Nanobody design against a DUF3224 family protein

The target is a DUF3224 family protein from Gammaproteobacteria.

Target sequence: MQLKGRFQITNWQESVITSFEQGAKLSKALVSQSYSGNITGSSEVQYQLNYETTGNACFNGFEFISGKLGDAPCQLTLKHDGTFEKGVAKSQFVIISSATHPELLGVTGLFTSGEAGQASYLMG

Starting nanobody, numbered sequentially rather than by an antibody scheme: QLQLVESGGGLVQAGGSLRLSCTASGSDRIMGWFRQGPGKEREFVAVIFGNGSNAYYVDSVKGRFTISRDNAKNTLYLQMNSLKSEDTAVYYCAAEITIFGLATYWGKGTRVTVSS

Modelled complex:
């Protein structure tokens, strides 16, 4: 079973933890998202981001999705490991917790950013 | 508080060139250019990272537009060559662009009109 769709960032609050020379920095972000596709609903994400002097970055974080899968309530916690390179954010993630769908524990997925705060996701 | 001020827009014939400028404080910020054509949503044009090491462009402007920055002057540039009528838009300078292409700071825009 593959789950796919899109999400839209609805809020992004980022703050610098540590500044380095030439624009490199360590940041954290609190992010809100709206999901469509096989999963509908909203999510909250906490990222840590390390920006290189080039502007490329890596990030990791945890996401909690609350919504529906089909007609059933769906709550998933995802662990993200991602990169930002060539203007594109990508993540490989794993579902690490779900009270509603324990059969999805350990399922991996990915997202790839598009334009204007959108991304496509695929799980399973 | 970051202020962004664009300049360099105007009327130009197709095939012509313009150079846009944007003055900003803070030389280490991720900056870029967006545009909004008549009746359209604002779209990404170009972004430059760090001290100018990497730049990325929307496909429709690759090979025609060049983004650059001069950190000594706190100025971001967009060199637009081989202009087409579809490049007609208000061009916005933007700063503190997130990894999903959302910007915290925006200029007021400069209008570019490309006539045939």
């Amino acid at each position: 079973m593959q789950l796919k769709g899109r999400f839209q960032i609805t809020n992004w609050q980022e703050s610098v933890i540590t500044s380095f020379e030439q624009g490199a920095k360590l940041s954290k972000a609190l992010v809100s998202q709206s999901y469509s596709g096989n999963i509908t609903g909203s999510s909250e994400v906490q990222y840590q981001l390390n920006y290189e002097t080039t502007g490329n970055a890596c990030f990791n974080g945890f996401e909690f999705i609350s919504g529906k899968l089909g007609d059933a309530p769906c709550q998933l916690t995802l662990k993200h490991d991602g990169t930002f390179e060539k203007g594109v954010a990508k993540s490989q993630f794993v579902i690490i917790s779900s009270a509603t769908h324990p059969e999805l524990l350990g399922v991996t997925g990915l997202f790839t950013s598009g334009e204007a705060g959108q991304a496509s996701y695929l799980m399973g | 508080q970051l202020q962004l001020v664009e300049s360099g827009g105007g009327l130009v014939q197709a095939g012509g060139s313009l150079r846009l400028s944007c003055t900003a404080s803070g030389s280490d910020r991720i900056m870029g250019w967006f545009r909004q054509g008549p009746g359209k949503e604002r779209e990404f044009v170009a972004v430059i990272f760090g001290n100018g090491s990497n730049a990325y462009y929307v496909d429709s402007v690759k090979g025609r537009f060049t983004i650059s920055r001069d950190n000594a002057k706190n100025t971001l540039y967009l060199q637009m060559n081989s202009l087409k009528s579809e490049d007609t838009a208000v061009y916005y300078c933007a700063a503190e662009i997130t990894i999903f292409g959302l910007a915290t700071y925006w200029g007021k825009g400069t209008r570019v009109t490309v006539s045939s």

All structures and effects on binding here are a prediction model's presumably sensible guesses, not measurements.

The first design takes the starting nanobody as its template and introduces I99V in CDR3, where the isoleucine sits among target W12, L49, Y51, F59, F84 and A89. The mutation is predicted to diminish binding, and the template stays as it is. The variant has no reliable placement on the target, so its contacts are unknown. Valine is one carbon smaller and may leave this hydrophobic pocket underfilled.

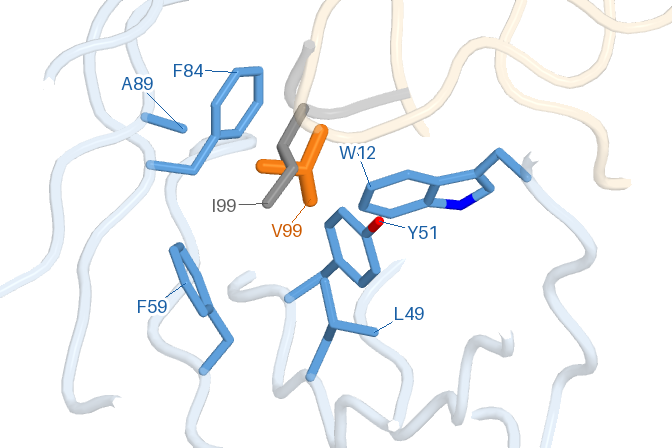
Binder I99V, with the old side chain in gray, the new one in orange, and target W12, L49, Y51, F59, F84 and A89 in blue. Only one of the repeated predictions is pictured each time, with dashes for its possible hydrogen bonds; the text counts only contacts that most of the models share.

Next, F49L in CDR2 is paired with F100S in CDR3. Binder F49 rests on target G55 and F84. Binder F100 lies against target F7, I9, W12, A89, F111, S113, G117 and A119, and shares a backbone hydrogen bond with G117. The pair underperforms in silico and is dropped. No dependable pose emerges. Losing such a well-surrounded ring at position 100 is a plausible cause, but the two effects cannot be separated.

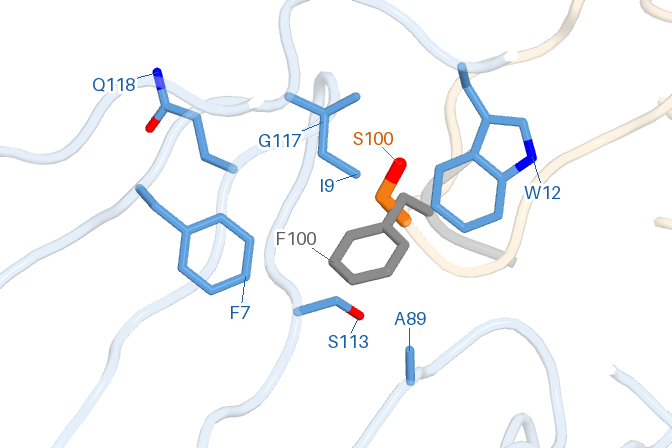
Binder F100S with target F7, I9, W12, A89, S113, G117 and Q118.

D28L changes a CDR1 aspartate that has no consistent contact with the target. This design is predicted to bind more weakly, so D28 stays. Its position on the target is uncertain, and contacts do not explain the result; the aspartate might help shape its own loop.

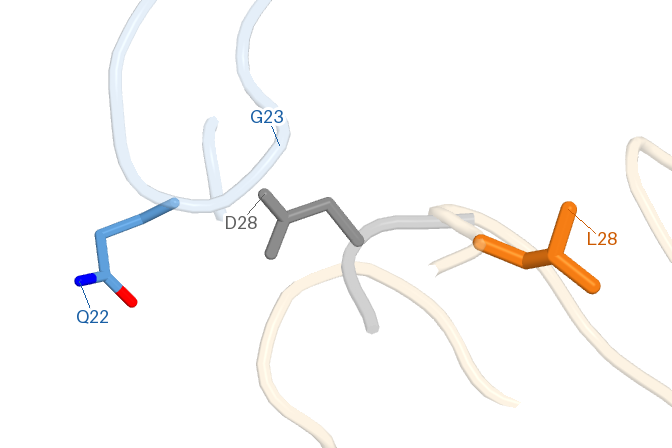
Binder D28L, laid onto the template's pose, with target Q22 and G23.

In CDR3, L102D replaces a leucine that touches target I9, A116 and G117. The modelled interface deteriorates, and the leucine is kept. The complex is too uncertain to read, but a carboxylate would probably give up water against this nonpolar patch without finding a charged partner.

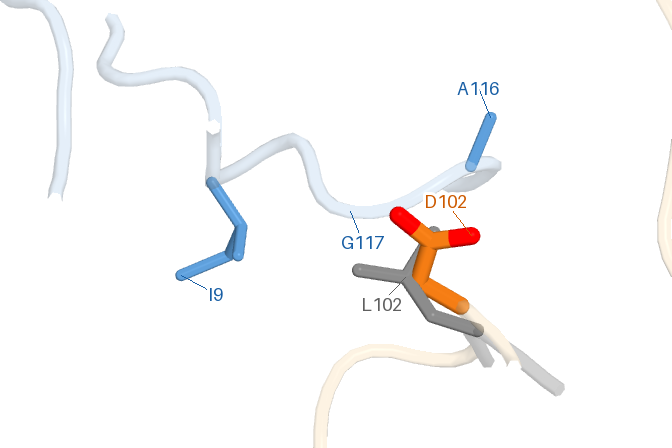
Binder L102D beside target I9, A116 and G117.

N54H alters a CDR2 asparagine that only grazes target T54 and N56. Predicted binding is about the same, and the mutation is not carried forward. The histidine does settle against target T54, but this small added contact seems to count for little.

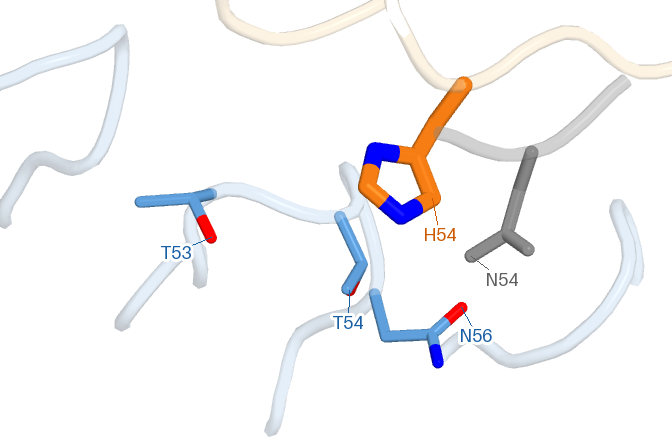
Binder N54H with target T53, T54 and N56.

L102Y puts an aromatic ring in place of the binder leucine that meets target I9, A116 and G117. It underperforms the template in silico and is set aside. The model cannot place this variant with confidence. Taken with the aspartate result, this suggests that the patch prefers a nonpolar side chain of moderate size.

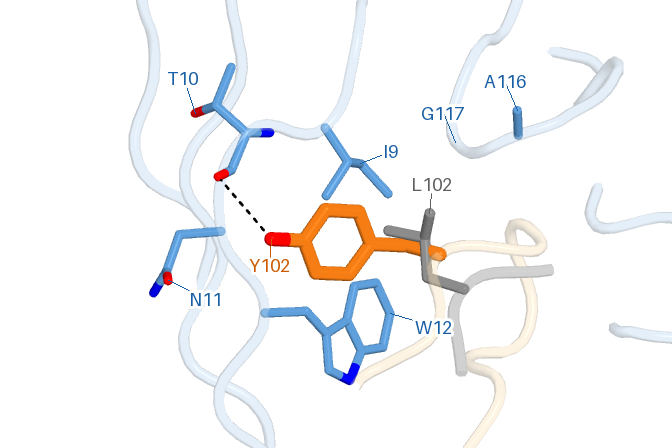
Binder L102Y with target I9, T10, N11, W12, A116 and G117.

With F49N, a small polar amide replaces the binder ring lying on target G55 and F84. Weaker binding is predicted, and the template is unchanged. There is no trustworthy pose to inspect, though asparagine would presumably be a poor cover for the hydrophobic ring of target F84.

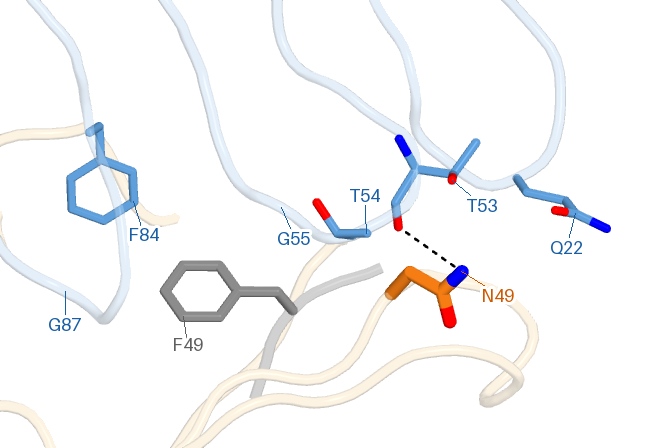
Binder F49N with target Q22, T53, T54, G55, F84 and G87.

I99W brings the largest side chain to the binder position enclosed by target W12, L49, Y51, F59, F84 and A89. The mutation is predicted to diminish binding and is discarded. The binding mode is left unresolved. An indole may simply need more room than this pocket offers.

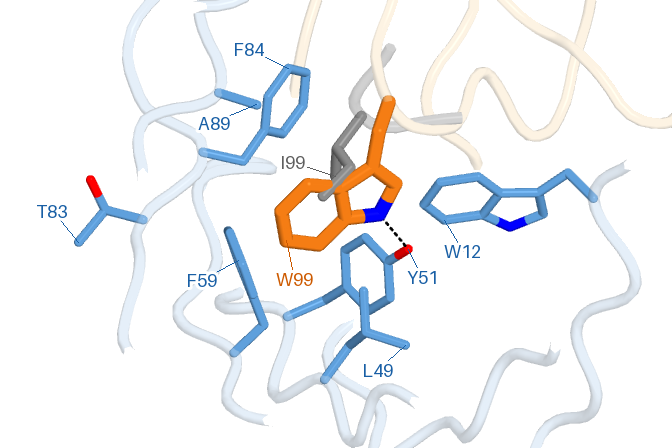
Binder I99W among target W12, L49, Y51, F59, F84 and A89.

Another design, I99Y, swaps the same isoleucine, with its largely aromatic target neighbours, for tyrosine. The modelled interface deteriorates, so I99 remains. This variant also lacks a convincing pose. An aromatic lining apparently does not guarantee room for another ring, and burying the hydroxyl could add a further cost.

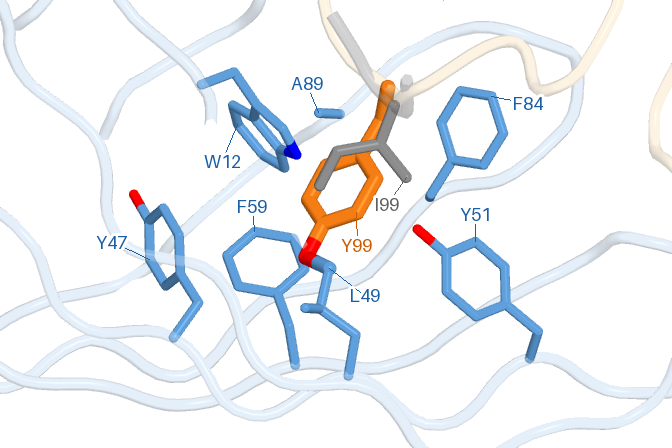
Binder I99Y among target W12, Y47, L49, Y51, F59, F84 and A89.

G50Y adds a large side chain in CDR2, where glycine only brushes target Q22, T53, T54 and G55. The design performs about level with the template in silico and is not adopted. The tyrosine leans on target Q22, and binder N51 gains a hydrogen bond to the backbone of target T53. These gains may be too peripheral to matter, or offset by the loss of glycine's backbone freedom.

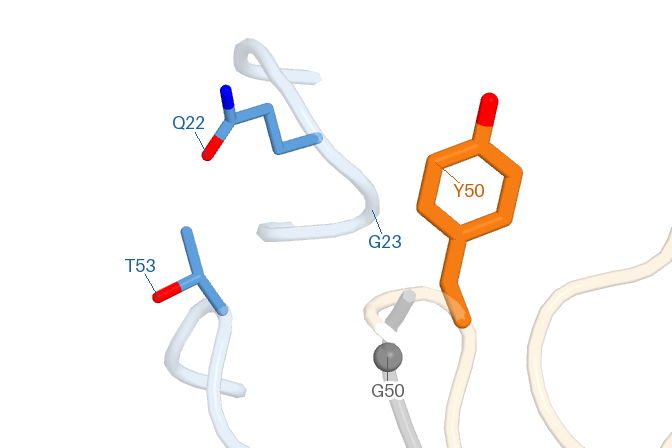
Binder G50Y with target Q22, G23 and T53.

N54T and I99L are made together. Binder N54 skims target T54 and N56, while binder I99 occupies the pocket around target W12, F59 and F84. The double mutant is predicted to bind more weakly, and neither mutation is kept. Its contacts cannot be assigned reliably. Leucine has the size of isoleucine with different branching, so a shape-selective pocket would fit all the substitutions at position 99, although N54T could also be responsible here.

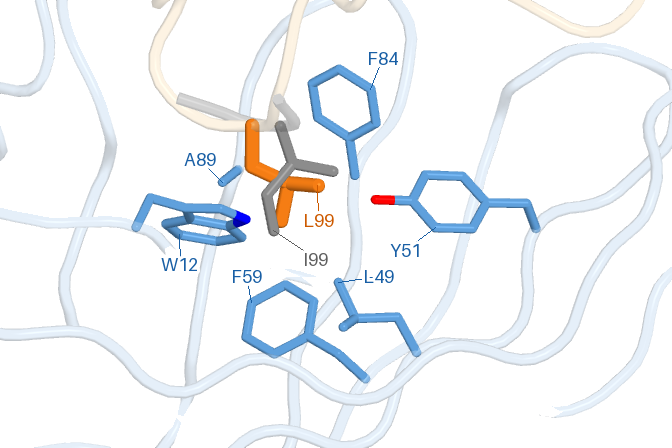
Binder I99L among target W12, L49, Y51, F59, F84 and A89.

T98N exchanges one small polar residue for another in CDR3, where the threonine lies against target W12. The design outperforms the template in silico and takes its place. Asparagine rests on the same tryptophan, so the contacts offer no explanation. It might better suit the local bend of the loop that presents binder I99 and F100.

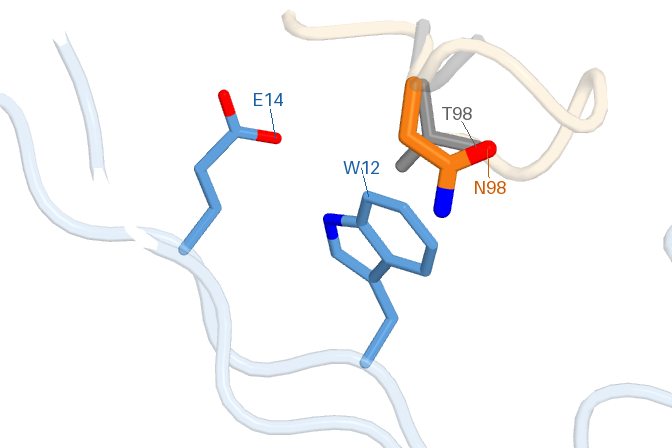
Binder T98N beside target W12 and E14.

On the template that now carries N98, I30R replaces a CDR1 isoleucine in contact with target Y51. The mutation is predicted to boost binding and is carried forward. Arginine keeps the contact with target Y51, extends to F84 and forms a hydrogen bond to the backbone of G55. The likely advantage is a long side chain that can lie along aromatic rings while its polar tip reaches a backbone carbonyl.

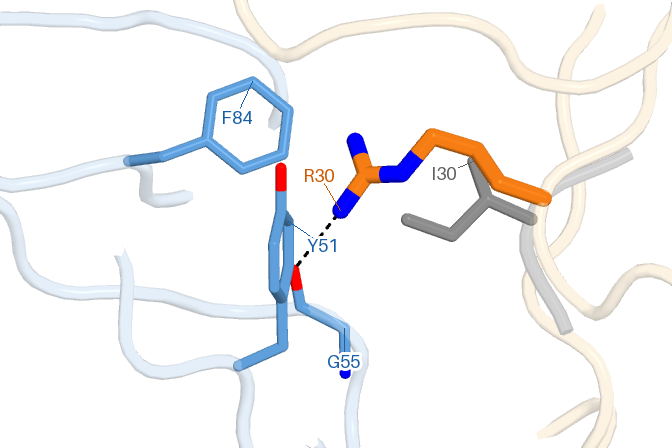
Binder I30R with target Y51, G55 and F84.

N51A and N54S shorten two CDR2 asparagines. In the current template, binder N51 makes only glancing contact with target T53 and T54, and binder N54 hydrogen bonds to the backbone of target T54. Predicted binding hardly moves, and both asparagines stay. The alanine touches target Q22, the serine preserves the bond to target T54, and binder Y56 gains a hydrogen bond to target N56. This part of the loop appears to allow several roughly equivalent arrangements.

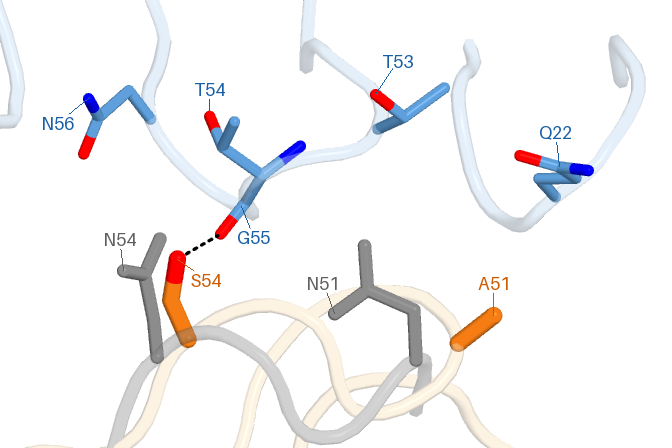
Binder N51A and N54S with target Q22, T53, T54, G55 and N56.

The next design combines F49L with G101F. Binder F49 contacts target G55 and F84, whereas binder G101, in CDR3, has no persistent partner. The design is predicted to bind far more tightly and becomes the template. The leucine holds on to target F84 but no longer rests on G55, and the new phenylalanine lies against target F84 and G87. Plausibly the added ring covers hydrophobic surface that glycine could not, while the smaller leucine leaves room for it. Neither mutation is tested alone, so the gain belongs to the pair.

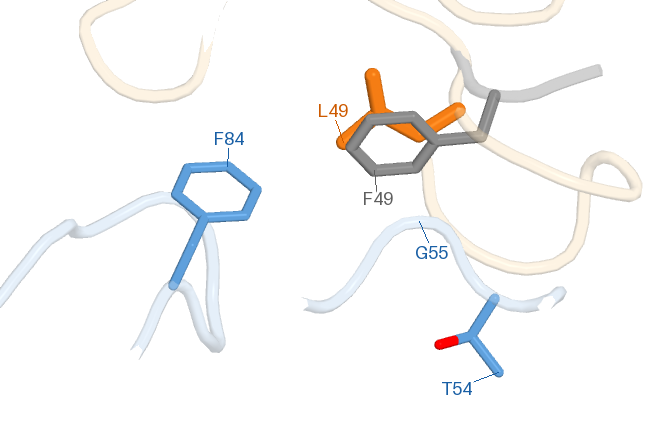
Binder F49L with target T54, G55 and F84.

R30K keeps the positive charge of the binder arginine, which in this template touches target Y51 and hydrogen bonds to the backbone of target G55. The modelled interface deteriorates sharply, and R30 is retained. Lysine makes neither contact and only grazes target F84, while binder N54 loses a hydrogen bond to target N56. Charge alone seems insufficient: the reach, flat shape and hydrogen bond donors of the guanidinium group probably matter.

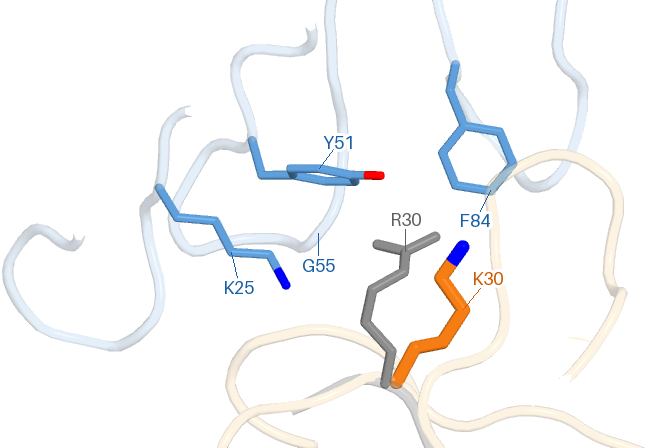
Binder R30K with target K25, Y51, G55 and F84.

Y56R falls at the end of CDR2, where the tyrosine now lies across target K86 and G87 and hydrogen bonds to the backbone of G87. This design underperforms by a wide margin in silico and is dropped. Arginine scarcely reaches those two residues, the hydrogen bond is gone, and binder R29 loses its contact with target Q22. A rigid ring probably fits this target loop better than a flexible chain, and a positive charge near target K86 may be unfavorable.

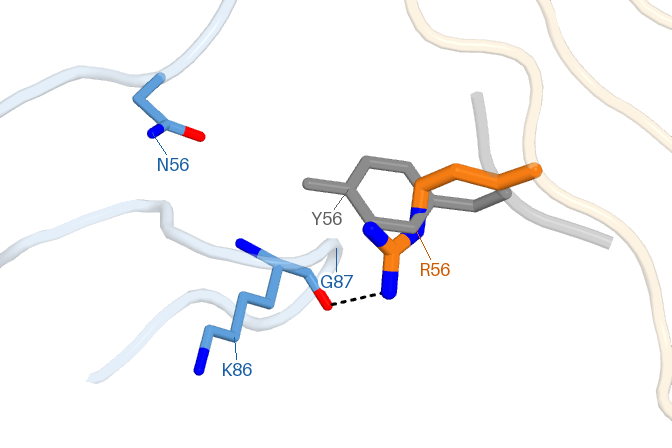
Binder Y56R with target N56, K86 and G87.

L49T places a smaller, more polar residue where the binder's leucine meets target F84. It is predicted to diminish binding greatly, so the leucine stays. Threonine loses target F84 and only brushes T54 and G55. Nearby, binder R30 shifts from target Y51 to F84, and binder R29 leaves target Q22 and comes close to the like charge of target K25. Binder N51 trades its backbone-to-backbone bond with target T53 for another hydrogen bond to that backbone. Together with F49N, this suggests that position 49 needs hydrophobic bulk, which may also keep its neighbours in place.

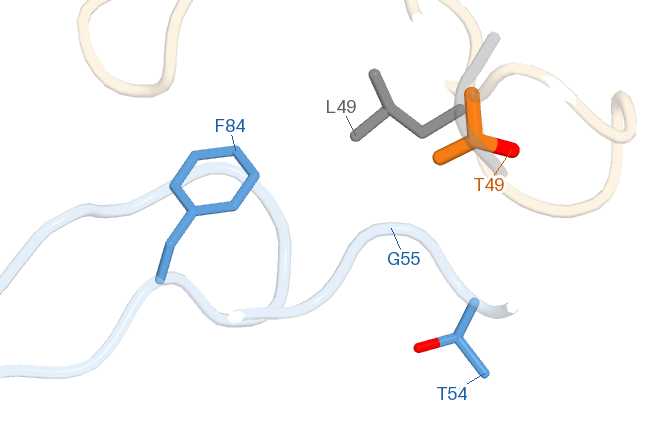
Binder L49T with target T54, G55 and F84.

The best design overall carries I30R, F49L, T98N and G101F. It is predicted to bind far more tightly than the starting nanobody, and its interface is modelled with confidence.

Final sequence: QLQLVESGGGLVQAGGSLRLSCTASGSDRRMGWFRQGPGKEREFVAVILGNGSNAYYVDSVKGRFTISRDNAKNTLYLQMNSLKSEDTAVYYCAAEINIFFLATYWGKGTRVTVSS

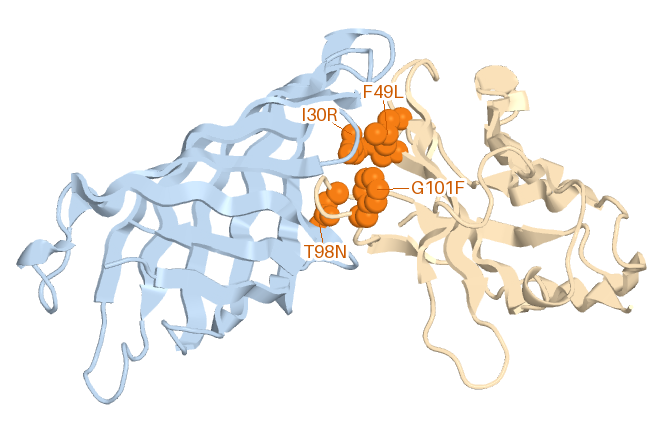
The whole final complex, with the target in pale blue, the binder in pale orange, and the side chains changed by I30R, F49L, T98N and G101F as orange spheres.

For this target, the predictions favor a hydrophobic CDR3 tip fitted closely to the strands. Binder I99 fills the pocket formed by target W12, L49, Y51, F59, F84 and A89. Binder F100 supplies a ring for the adjoining surface around target F7, I9 and F111, plus a backbone hydrogen bond to G117, and a medium aliphatic residue at binder position 102 covers target I9, A116 and G117. Asparagine is preferred to threonine at binder position 98, and binder L49 and F101 are favored as a pair around target F84.

Around that core, the predictions favor side chains that combine packing with a hydrogen bond to the target backbone: arginine at binder position 30 for target Y51 and G55, and tyrosine at binder position 56 for target K86 and G87. Binder positions 50, 51 and 54 accept some changes without a clear gain. In the binder, the predictions argue against shrinking or enlarging I99, placing aspartate or tyrosine at 102, small polar residues at 49, lysine at 30, arginine at 56 and leucine at 28. Removing the ring at 100 is probably best avoided too, although that change is seen only alongside another.